Engineer: A glutamine lying against both helices of the binder marks this site. It belongs to the target, a DNA-binding MarR family transcriptional regulator from Rhizobiaceae, and its partner is a minibinder of 94 residues.

The target sequence is: MIVTAHEILHSHGILLRRCQQVALAMFTQEAGDLGFSPTQYSALAFAHIEPGIHQNTMGERIALDRSSVTKCLEGLESQGFVRREVDPSDKRARLIYITPEGEEMLKQVAAAARRARKRFHAALGEAEFGHLMDQLSAFSRVLEEPEEGK

The starting binder is: SEDLSEEELIEKQARIDKLTDAKQSLQSRIDDLSIAIYQAKKAADAIDSGEGGGGDDSPSAPALRAAAAKYEKQRKKLVKEMMAVADENMRLFR

Predicted structure:
Amino acid sequence: MIVTAHEILHSHGILLRRCQQVALAMFTQEAGDLGFSPTQYSALAFAHIEPGIHQNTMGERIALDRSSVTKCLEGLESQGFVRREVDPSDKRARLIYITPEGEEMLKQVAAAARRARKRFHAALGEAEFGHLMDQLSAFSRVLEEPEEGK
Amino acid sequence: SEDLSEEELIEKQARIDKLTDAKQSLQSRIDDLSIAIYQAKKAADAIDSGEGGGGDDSPSAPALRAAAAKYEKQRKKLVKEMMAVADENMRLFR
Repeated sequence: MIVTAHEILHSHGILLRRCQQVALAMFTQEAGDLGFSPTQYSALAFAHIEPGIHQNTMGERIALDRSSVTKCLEGLESQGFVRREVDPSDKRARLIYITPEGEEMLKQVAAAARRARKRFHAALGEAEFGHLMDQLSAFSRVLEEPEEGK
Repeated sequence: SEDLSEEELIEKQARIDKLTDAKQSLQSRIDDLSIAIYQAKKAADAIDSGEGGGGDDSPSAPALRAAAAKYEKQRKKLVKEMMAVADENMRLFR
């Protein structure tokens, strides 16, 4: 037999996708009437953390391709949660700033995200969840070059 | 715990995928309504303050607020559907 369903369903590719689906479902439950997505939360959060972040850099921070990050930011801008400005030094680049309305939304969505995290802690144990996060972080860097020094 | 057959595992995964796709579709429609609600209310507020307004064929502030209220009702229904989809999806993971 070339492959089995068990081998495919227990592969790292499928398991990572299932973990993402669980996280999405849990976040959706906690976000409730806000109707906010994890992607919108992440973008809004980085607009707060790094005022004036370049739009392309935003995509790198939240692991989204250019078209997806553009669509996300256009939606947030159209709702008044961020504003985009042309970079004076590069007219093709956009700088992202969170608005006061965006700050207020971020407080609410961040609270929902924290509730979702507490459910993971309750389901898996705090130490086990922390270990899982460490392993996922290491996995995400598996193709990076070792740091010099050295 | 009881082992699922390969067929049962494939069927369960297909249901999870279908619910996830439904959630993403609902999210897109919810986002469109959220934008429409915000823009309608903002335009109505601008008219009431004397800062806004379009040409002669532009909607009135009351008409814009009525449209926003209609969109709010539609959005509320979709959010309830999306939460129900998420609830069903969570049951399938356990």

Analyst: All the structures and effects on binding here are computed rather than measured, with each outcome reflecting how favourable a predicted interface looks. Each mutant of the binder is compared with the running best, initially the starting design.

Engineer: What is the verdict on Asp31Ser?

Analyst: Strongly detrimental, by prediction. Asp31, in the binder's first helix, hydrogen-bonds to target Gln40, and serine does too. Elsewhere, binder Arg75 loses its hydrogen bond to the backbone of target Asp33, and binder Ala86 leaves target Ala25. Aspartate's charge or reach may help seat the binder, but the local contacts don't explain so large a drop.

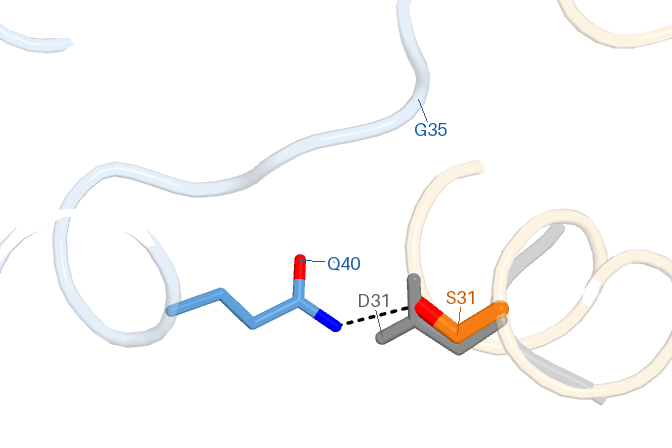
Asp31Ser, with the old side chain in gray, the new one in orange, and target Gly35 and Gln40 in blue. Here and below, any dashes link polar atoms that lie close in one sampled model; the text goes by what most predictions agree on, which may be fewer bonds.

Engineer: In which direction does Asp3Asn shift affinity?

Analyst: Neither; predicted affinity is about the same. This binder loop position makes no lasting contact with the target as either residue, which probably explains why removing the charge matters little. Binder Ser34 comes against target Gln79, but the mutation is not kept.

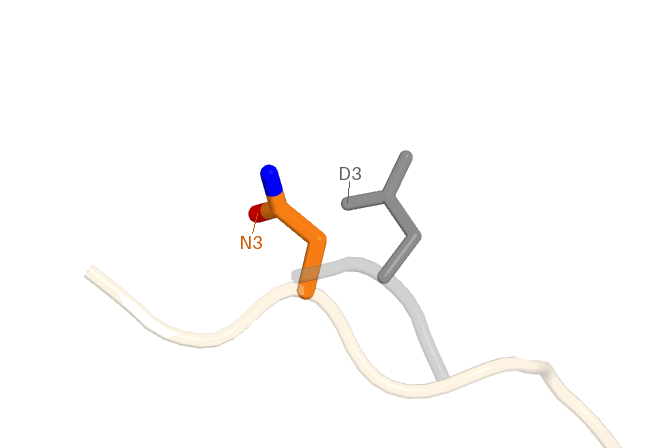
Asp3Asn, with no target residue near enough to be drawn.

Engineer: What does Ala86Phe do to affinity?

Analyst: It is predicted to reduce it sharply. Ala86, in the binder's second helix, nestles against target Ala25 and Thr28. With phenylalanine there, the binder cannot be placed reliably. The likely reading is that the helices approach closely enough to fit a methyl group but not a ring.

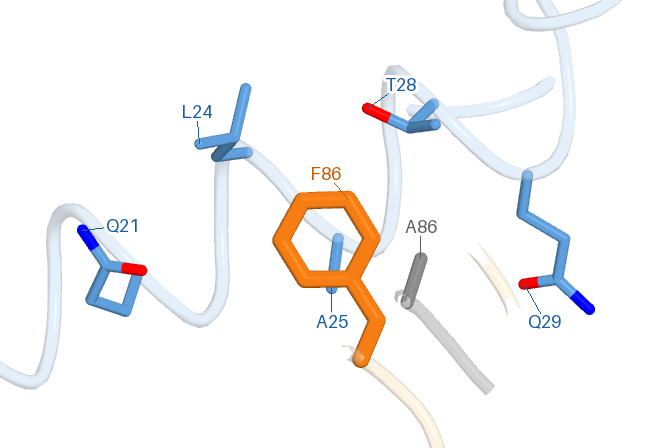
Ala86Phe beside target Gln21, Leu24, Ala25, Thr28 and Gln29.

Engineer: Would you expect Asp87Arg to destabilise the complex?

Analyst: Yes, the modelled complex is greatly destabilised. Asp87, in the binder's second helix, hydrogen-bonds to target Gln29. Arginine only grazes that residue, and neighbouring binder Ala86 loses target Ala25. A short hydrogen-bond acceptor appears to suit this glutamine better than a long, positively charged donor.

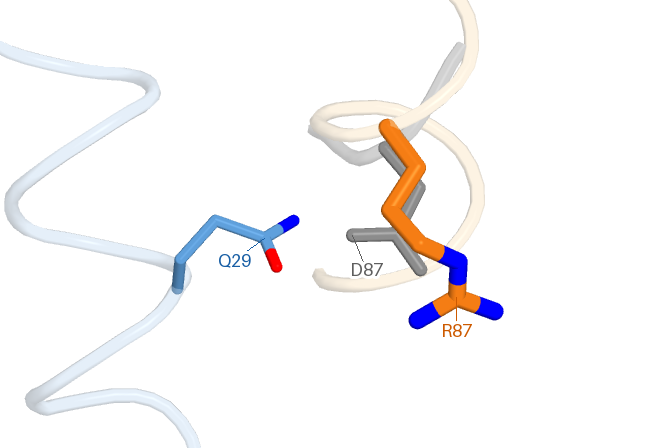
Asp87Arg with target Gln29.

Engineer: Is the Thr20Ser mutant better, worse or a tie?

Analyst: Worse, as computed. Both residues rest against target Gln21 from the binder's first helix, and the mutant adds contact between binder Ser34 and target Gln79, so the contacts offer no clear cause. Threonine's extra methyl group may fill space that serine leaves empty.

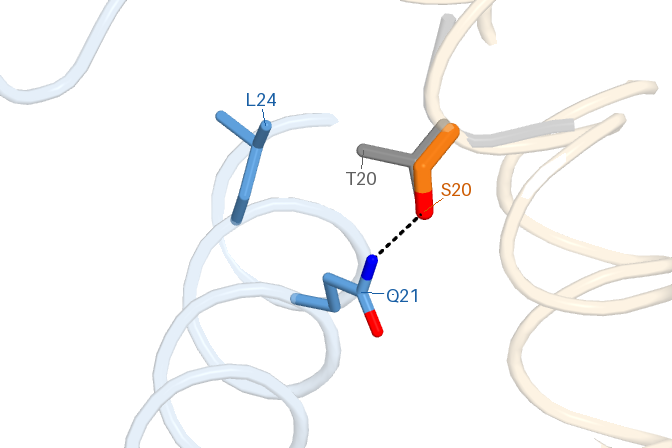
Thr20Ser near target Gln21 and Leu24.

Engineer: Would Met82Asn compromise the binder's hold?

Analyst: Yes, the predicted hold weakens. Met82, in the binder's second helix, lies against target Thr28, which asparagine hardly reaches. Binder Gln24 and Met90 pick up target Leu24 and Gln29, respectively, but binder Arg75 loses its bond to the target's Asp33 backbone. A short polar group seems a poor substitute for methionine's long nonpolar chain.

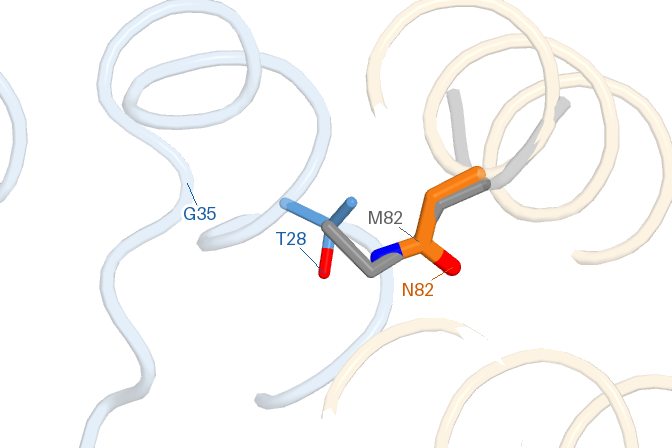
Met82Asn with target Thr28 and Gly35.

Engineer: And the verdict on Met82Lys?

Analyst: Highly detrimental in the prediction. Methionine's fit against target Thr28 gives way to a complex with no dependable arrangement. Lysine has comparable length but ends in a charge that is costly to bury. Together with asparagine, it suggests that this position needs nonpolar character.

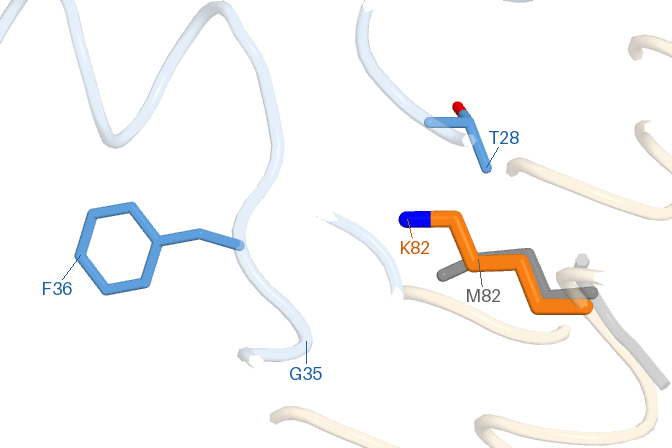
Met82Lys near target Thr28, Gly35 and Phe36.

Engineer: Which way does Phe93Asp move affinity?

Analyst: Downward; predicted affinity drops. Phe93, near the end of the binder's second helix, covers target Arg18, Gln21 and Val22. Aspartate trades that for a salt bridge with Arg18. Binder Ser34 and Asn89 gain contact with target Gln79 and Ala25, respectively, while binder Gln39 loses its bond to target Ser78. The charge pairing apparently cannot replace the ring's broad surface.

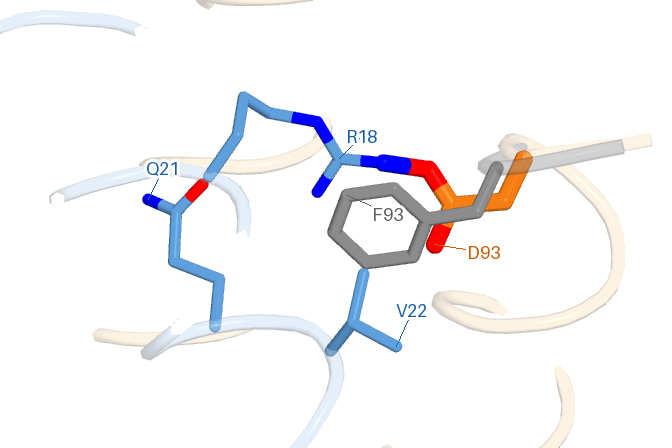
Phe93Asp with target Arg18, Gln21 and Val22.

Engineer: What happens to affinity with Gln24Phe?

Analyst: It is expected to stay about level. Gln24, in the binder's first helix, just brushes target Leu24, whereas phenylalanine settles against it, and binder Ser34 meets target Gln79. A ring suits leucine chemically, yet the added contact brings no clear benefit, and the mutation is not kept.

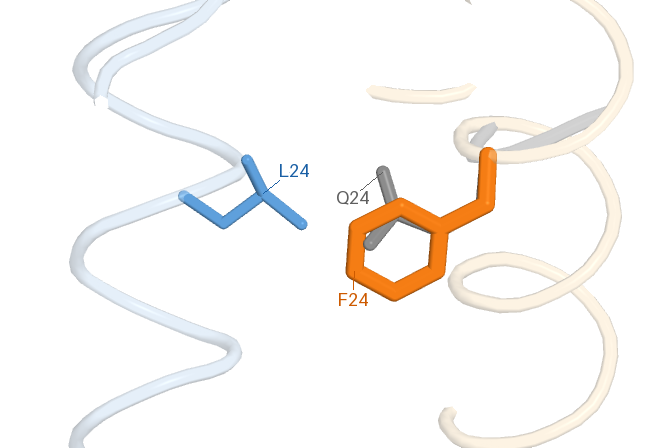
Gln24Phe beside target Leu24.

Engineer: Should Gln39Gly destabilise the complex?

Analyst: No, computed stability stays much the same. Gln39, in the binder's first helix, hydrogen-bonds to the backbone of target Ser78. Glycine has no persistent target contact, though binder Ser34 again meets target Gln79. The lost bond may be worth little because water can take its place. The running best is unchanged.

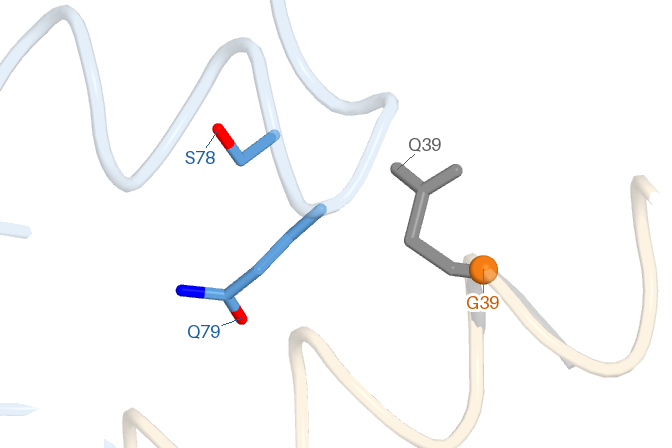
Gln39Gly near target Ser78 and Gln79.

Engineer: How would you tag Gln27Glu: better, worse or tie?

Analyst: Far worse, by prediction. Gln27, in the binder's first helix, hydrogen-bonds to the backbone of target Gly35 and touches target Ser37. The mutant has no trustworthy placement. Glutamate is similar in shape, but it is negatively charged and cannot donate a hydrogen bond, so it may be mismatched with a backbone carbonyl in this target loop.

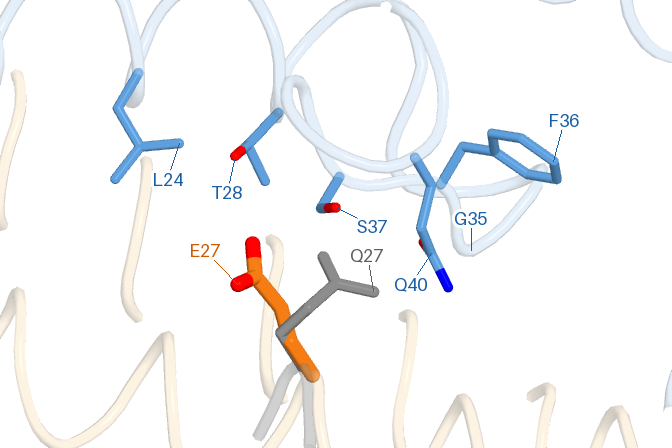
Gln27Glu among target Leu24, Thr28, Gly35, Phe36, Ser37 and Gln40.

Engineer: Is Phe93Gln likely to compromise the hold?

Analyst: Yes, the modelled hold weakens severely. Glutamine keeps the ring's contact with target Val22 but gives up Arg18 and Gln21. Binder Met82, Met83 and Asn89 gain target Gly32, Asp33 and Ala25, respectively, while binder Arg75 loses its bond to that aspartate's backbone. Again, the ring's coverage seems hard to replace.

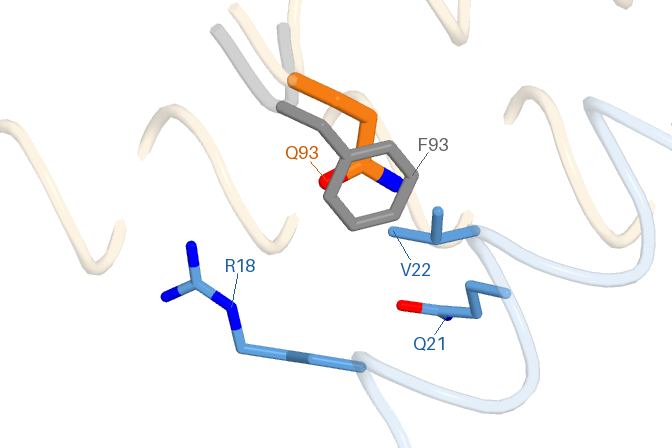
Phe93Gln with target Arg18, Gln21 and Val22.

Engineer: Your verdict on Glu6Asp?

Analyst: Beneficial, as predicted, and it becomes the running best. Glu6, early in the binder's first helix, touches only target Ala5. Aspartate sits against target Ala5, His6 and Leu9 and hydrogen-bonds to the His6 backbone. Binder Ile10, Ser34 and Met90 also gain target Leu9, Gln79 and Gln29, respectively. The same charge on a shorter side chain may let this end settle closer.

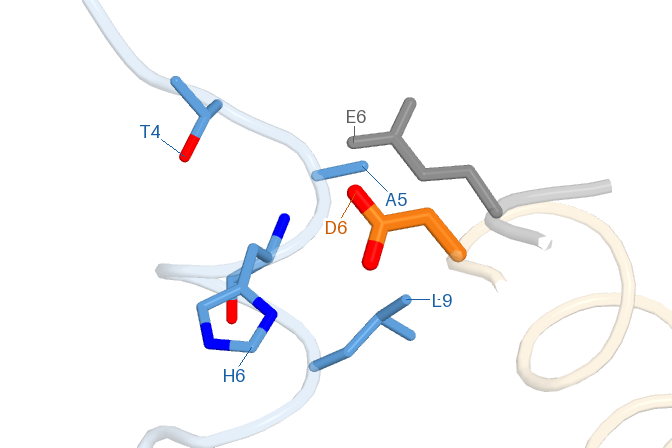
Glu6Asp beside target Thr4, Ala5, His6 and Leu9.

Engineer: On top of that, which way does Ile35Ala shift affinity?

Analyst: Upward; predicted affinity rises, and the running best now carries Glu6Asp and Ile35Ala. Ile35, in the binder's first helix, contacts target Ser78 and Gln79, while alanine touches only Ser78. No added contact explains the gain, but a bulky, branched hydrophobe may fit awkwardly against these polar residues.

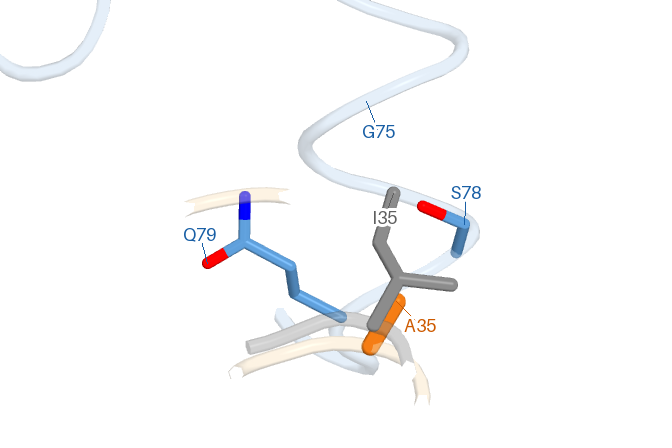
Ile35Ala near target Gly75, Ser78 and Gln79.

Engineer: What does Asn89Gln do to affinity?

Analyst: It leaves computed affinity essentially alone. From the binder's second helix, either amide merely skims target Ala25, so the extra length seems to find little use. Binder Thr20 gains a hydrogen bond to target Gln21, but the mutation is not carried forward.

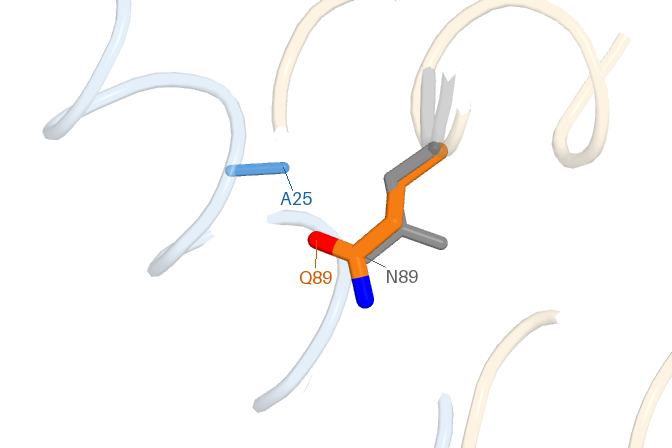
Asn89Gln with target Ala25.

Engineer: Do you expect Phe93His to destabilise the complex?

Analyst: Yes, the predicted destabilisation is large. Histidine retains target Val22 but loses Arg18 and Gln21. Binder Tyr38 gains target Ser78, while binder Arg75 loses its bond to target Asp33 and binder Met82 loses a contact with target Gly35. Aromaticity alone appears insufficient: like aspartate and glutamine, histidine lacks phenylalanine's large nonpolar face.

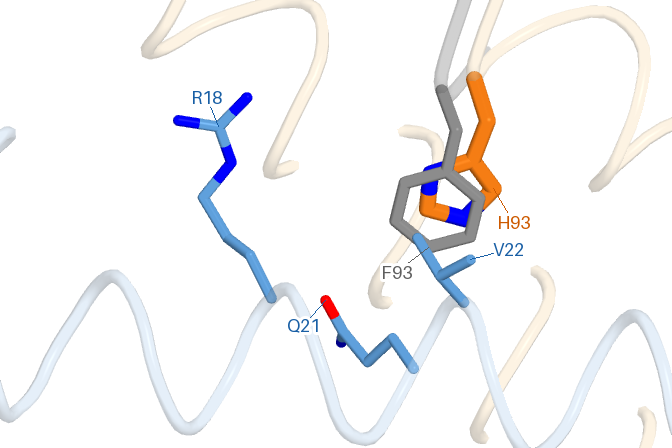
Phe93His with target Arg18, Gln21 and Val22.

Engineer: Better, worse or tie for Val79Phe?

Analyst: Worse, as modelled. Val79, in the binder's second helix, rests on target Asp33, and phenylalanine also reaches Gly35. Binder Gln27 gains a hydrogen bond to target Gln40, and binder Ile30 and Met83 meet target Gly35 and Gln29, respectively. However, binder Arg75 loses its bonds to the backbone of target Asp33 and Leu34. The ring may crowd that arginine away from the loop.

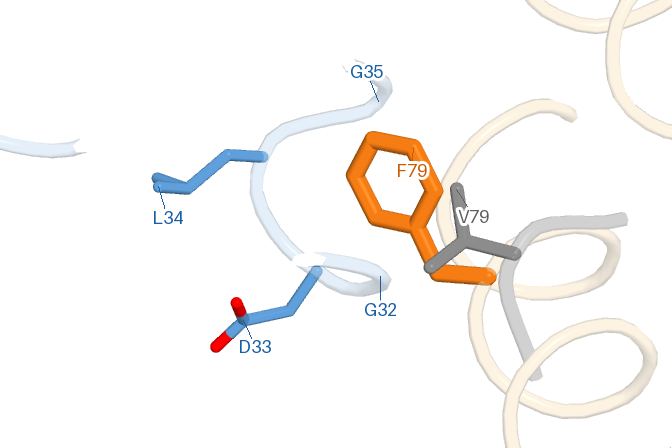
Val79Phe beside target Gly32, Asp33, Leu34 and Gly35.

Engineer: Would Ala35Ser compromise the hold?

Analyst: Unlikely; the predicted hold stays about the same. Serine keeps alanine's contact with target Ser78 and adds hydrogen bonds to its backbone and side chain, while binder Leu9 parts from target Leu9. The new bonds may only repay the cost of displacing water, with small size mattering more here. Alanine stays.

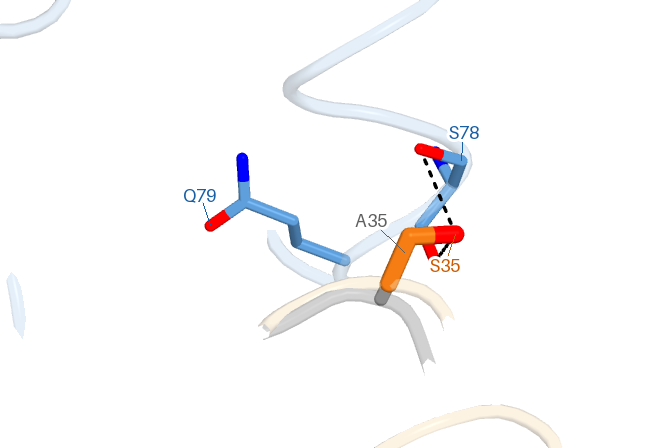
Ala35Ser near target Ser78 and Gln79.

Engineer: Which design is best overall?

Analyst: The one carrying Glu6Asp and Ile35Ala. It is predicted to bind better than the starting design, and its interface is modelled with confidence.

Its sequence is: SEDLSDEELIEKQARIDKLTDAKQSLQSRIDDLSAAIYQAKKAADAIDSGEGGGGDDSPSAPALRAAAAKYEKQRKKLVKEMMAVADENMRLFR

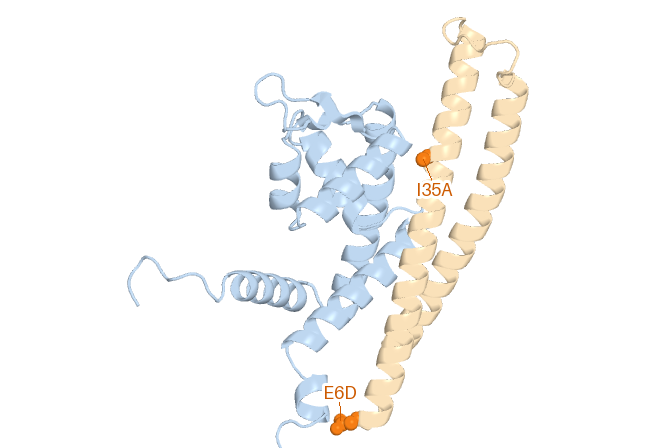
The whole final complex, with the target in pale blue, the binder in pale orange, and the side chains from Glu6Asp and Ile35Ala as orange spheres.

Engineer: So what does this target want from a binder?

Analyst: The predictions favour closely fitted nonpolar side chains along the target helix that runs through Arg18 and Thr28. That means a large hydrophobic ring at binder position 93, against target Arg18, Gln21 and Val22; a small alanine at binder position 86, against target Ala25 and Thr28; and a long nonpolar chain at binder position 82, also against Thr28. Threonine is preferred to serine at binder position 20.

They also favour particular polar partners: binder Gln27 for the backbone of target Gly35, binder Asp31 for target Gln40, and binder Asp87 for target Gln29. Shorter side chains do better toward either end of the binder's first helix, with aspartate at position 6 beside target His6, and alanine or serine at position 35 beside target Ser78. Binder Arg75's bonds to the target loop may matter too, since several poorer mutants disturb them, though no mutation tests that residue directly. The salt bridge from binder Asp17 to target Arg17 is likewise untested.

In the binder, the predictions argue against bulky rings at 79 and 86, polar or charged replacements at 82 and 93, glutamate at 27, serine at 31 and arginine at 87. Positions 3, 24, 39 and 89 tolerate the mutations tried without benefiting. Extra contacts alone do not reliably improve predicted binding, so the favoured side chain is one that fits its space and preserves the interactions around it.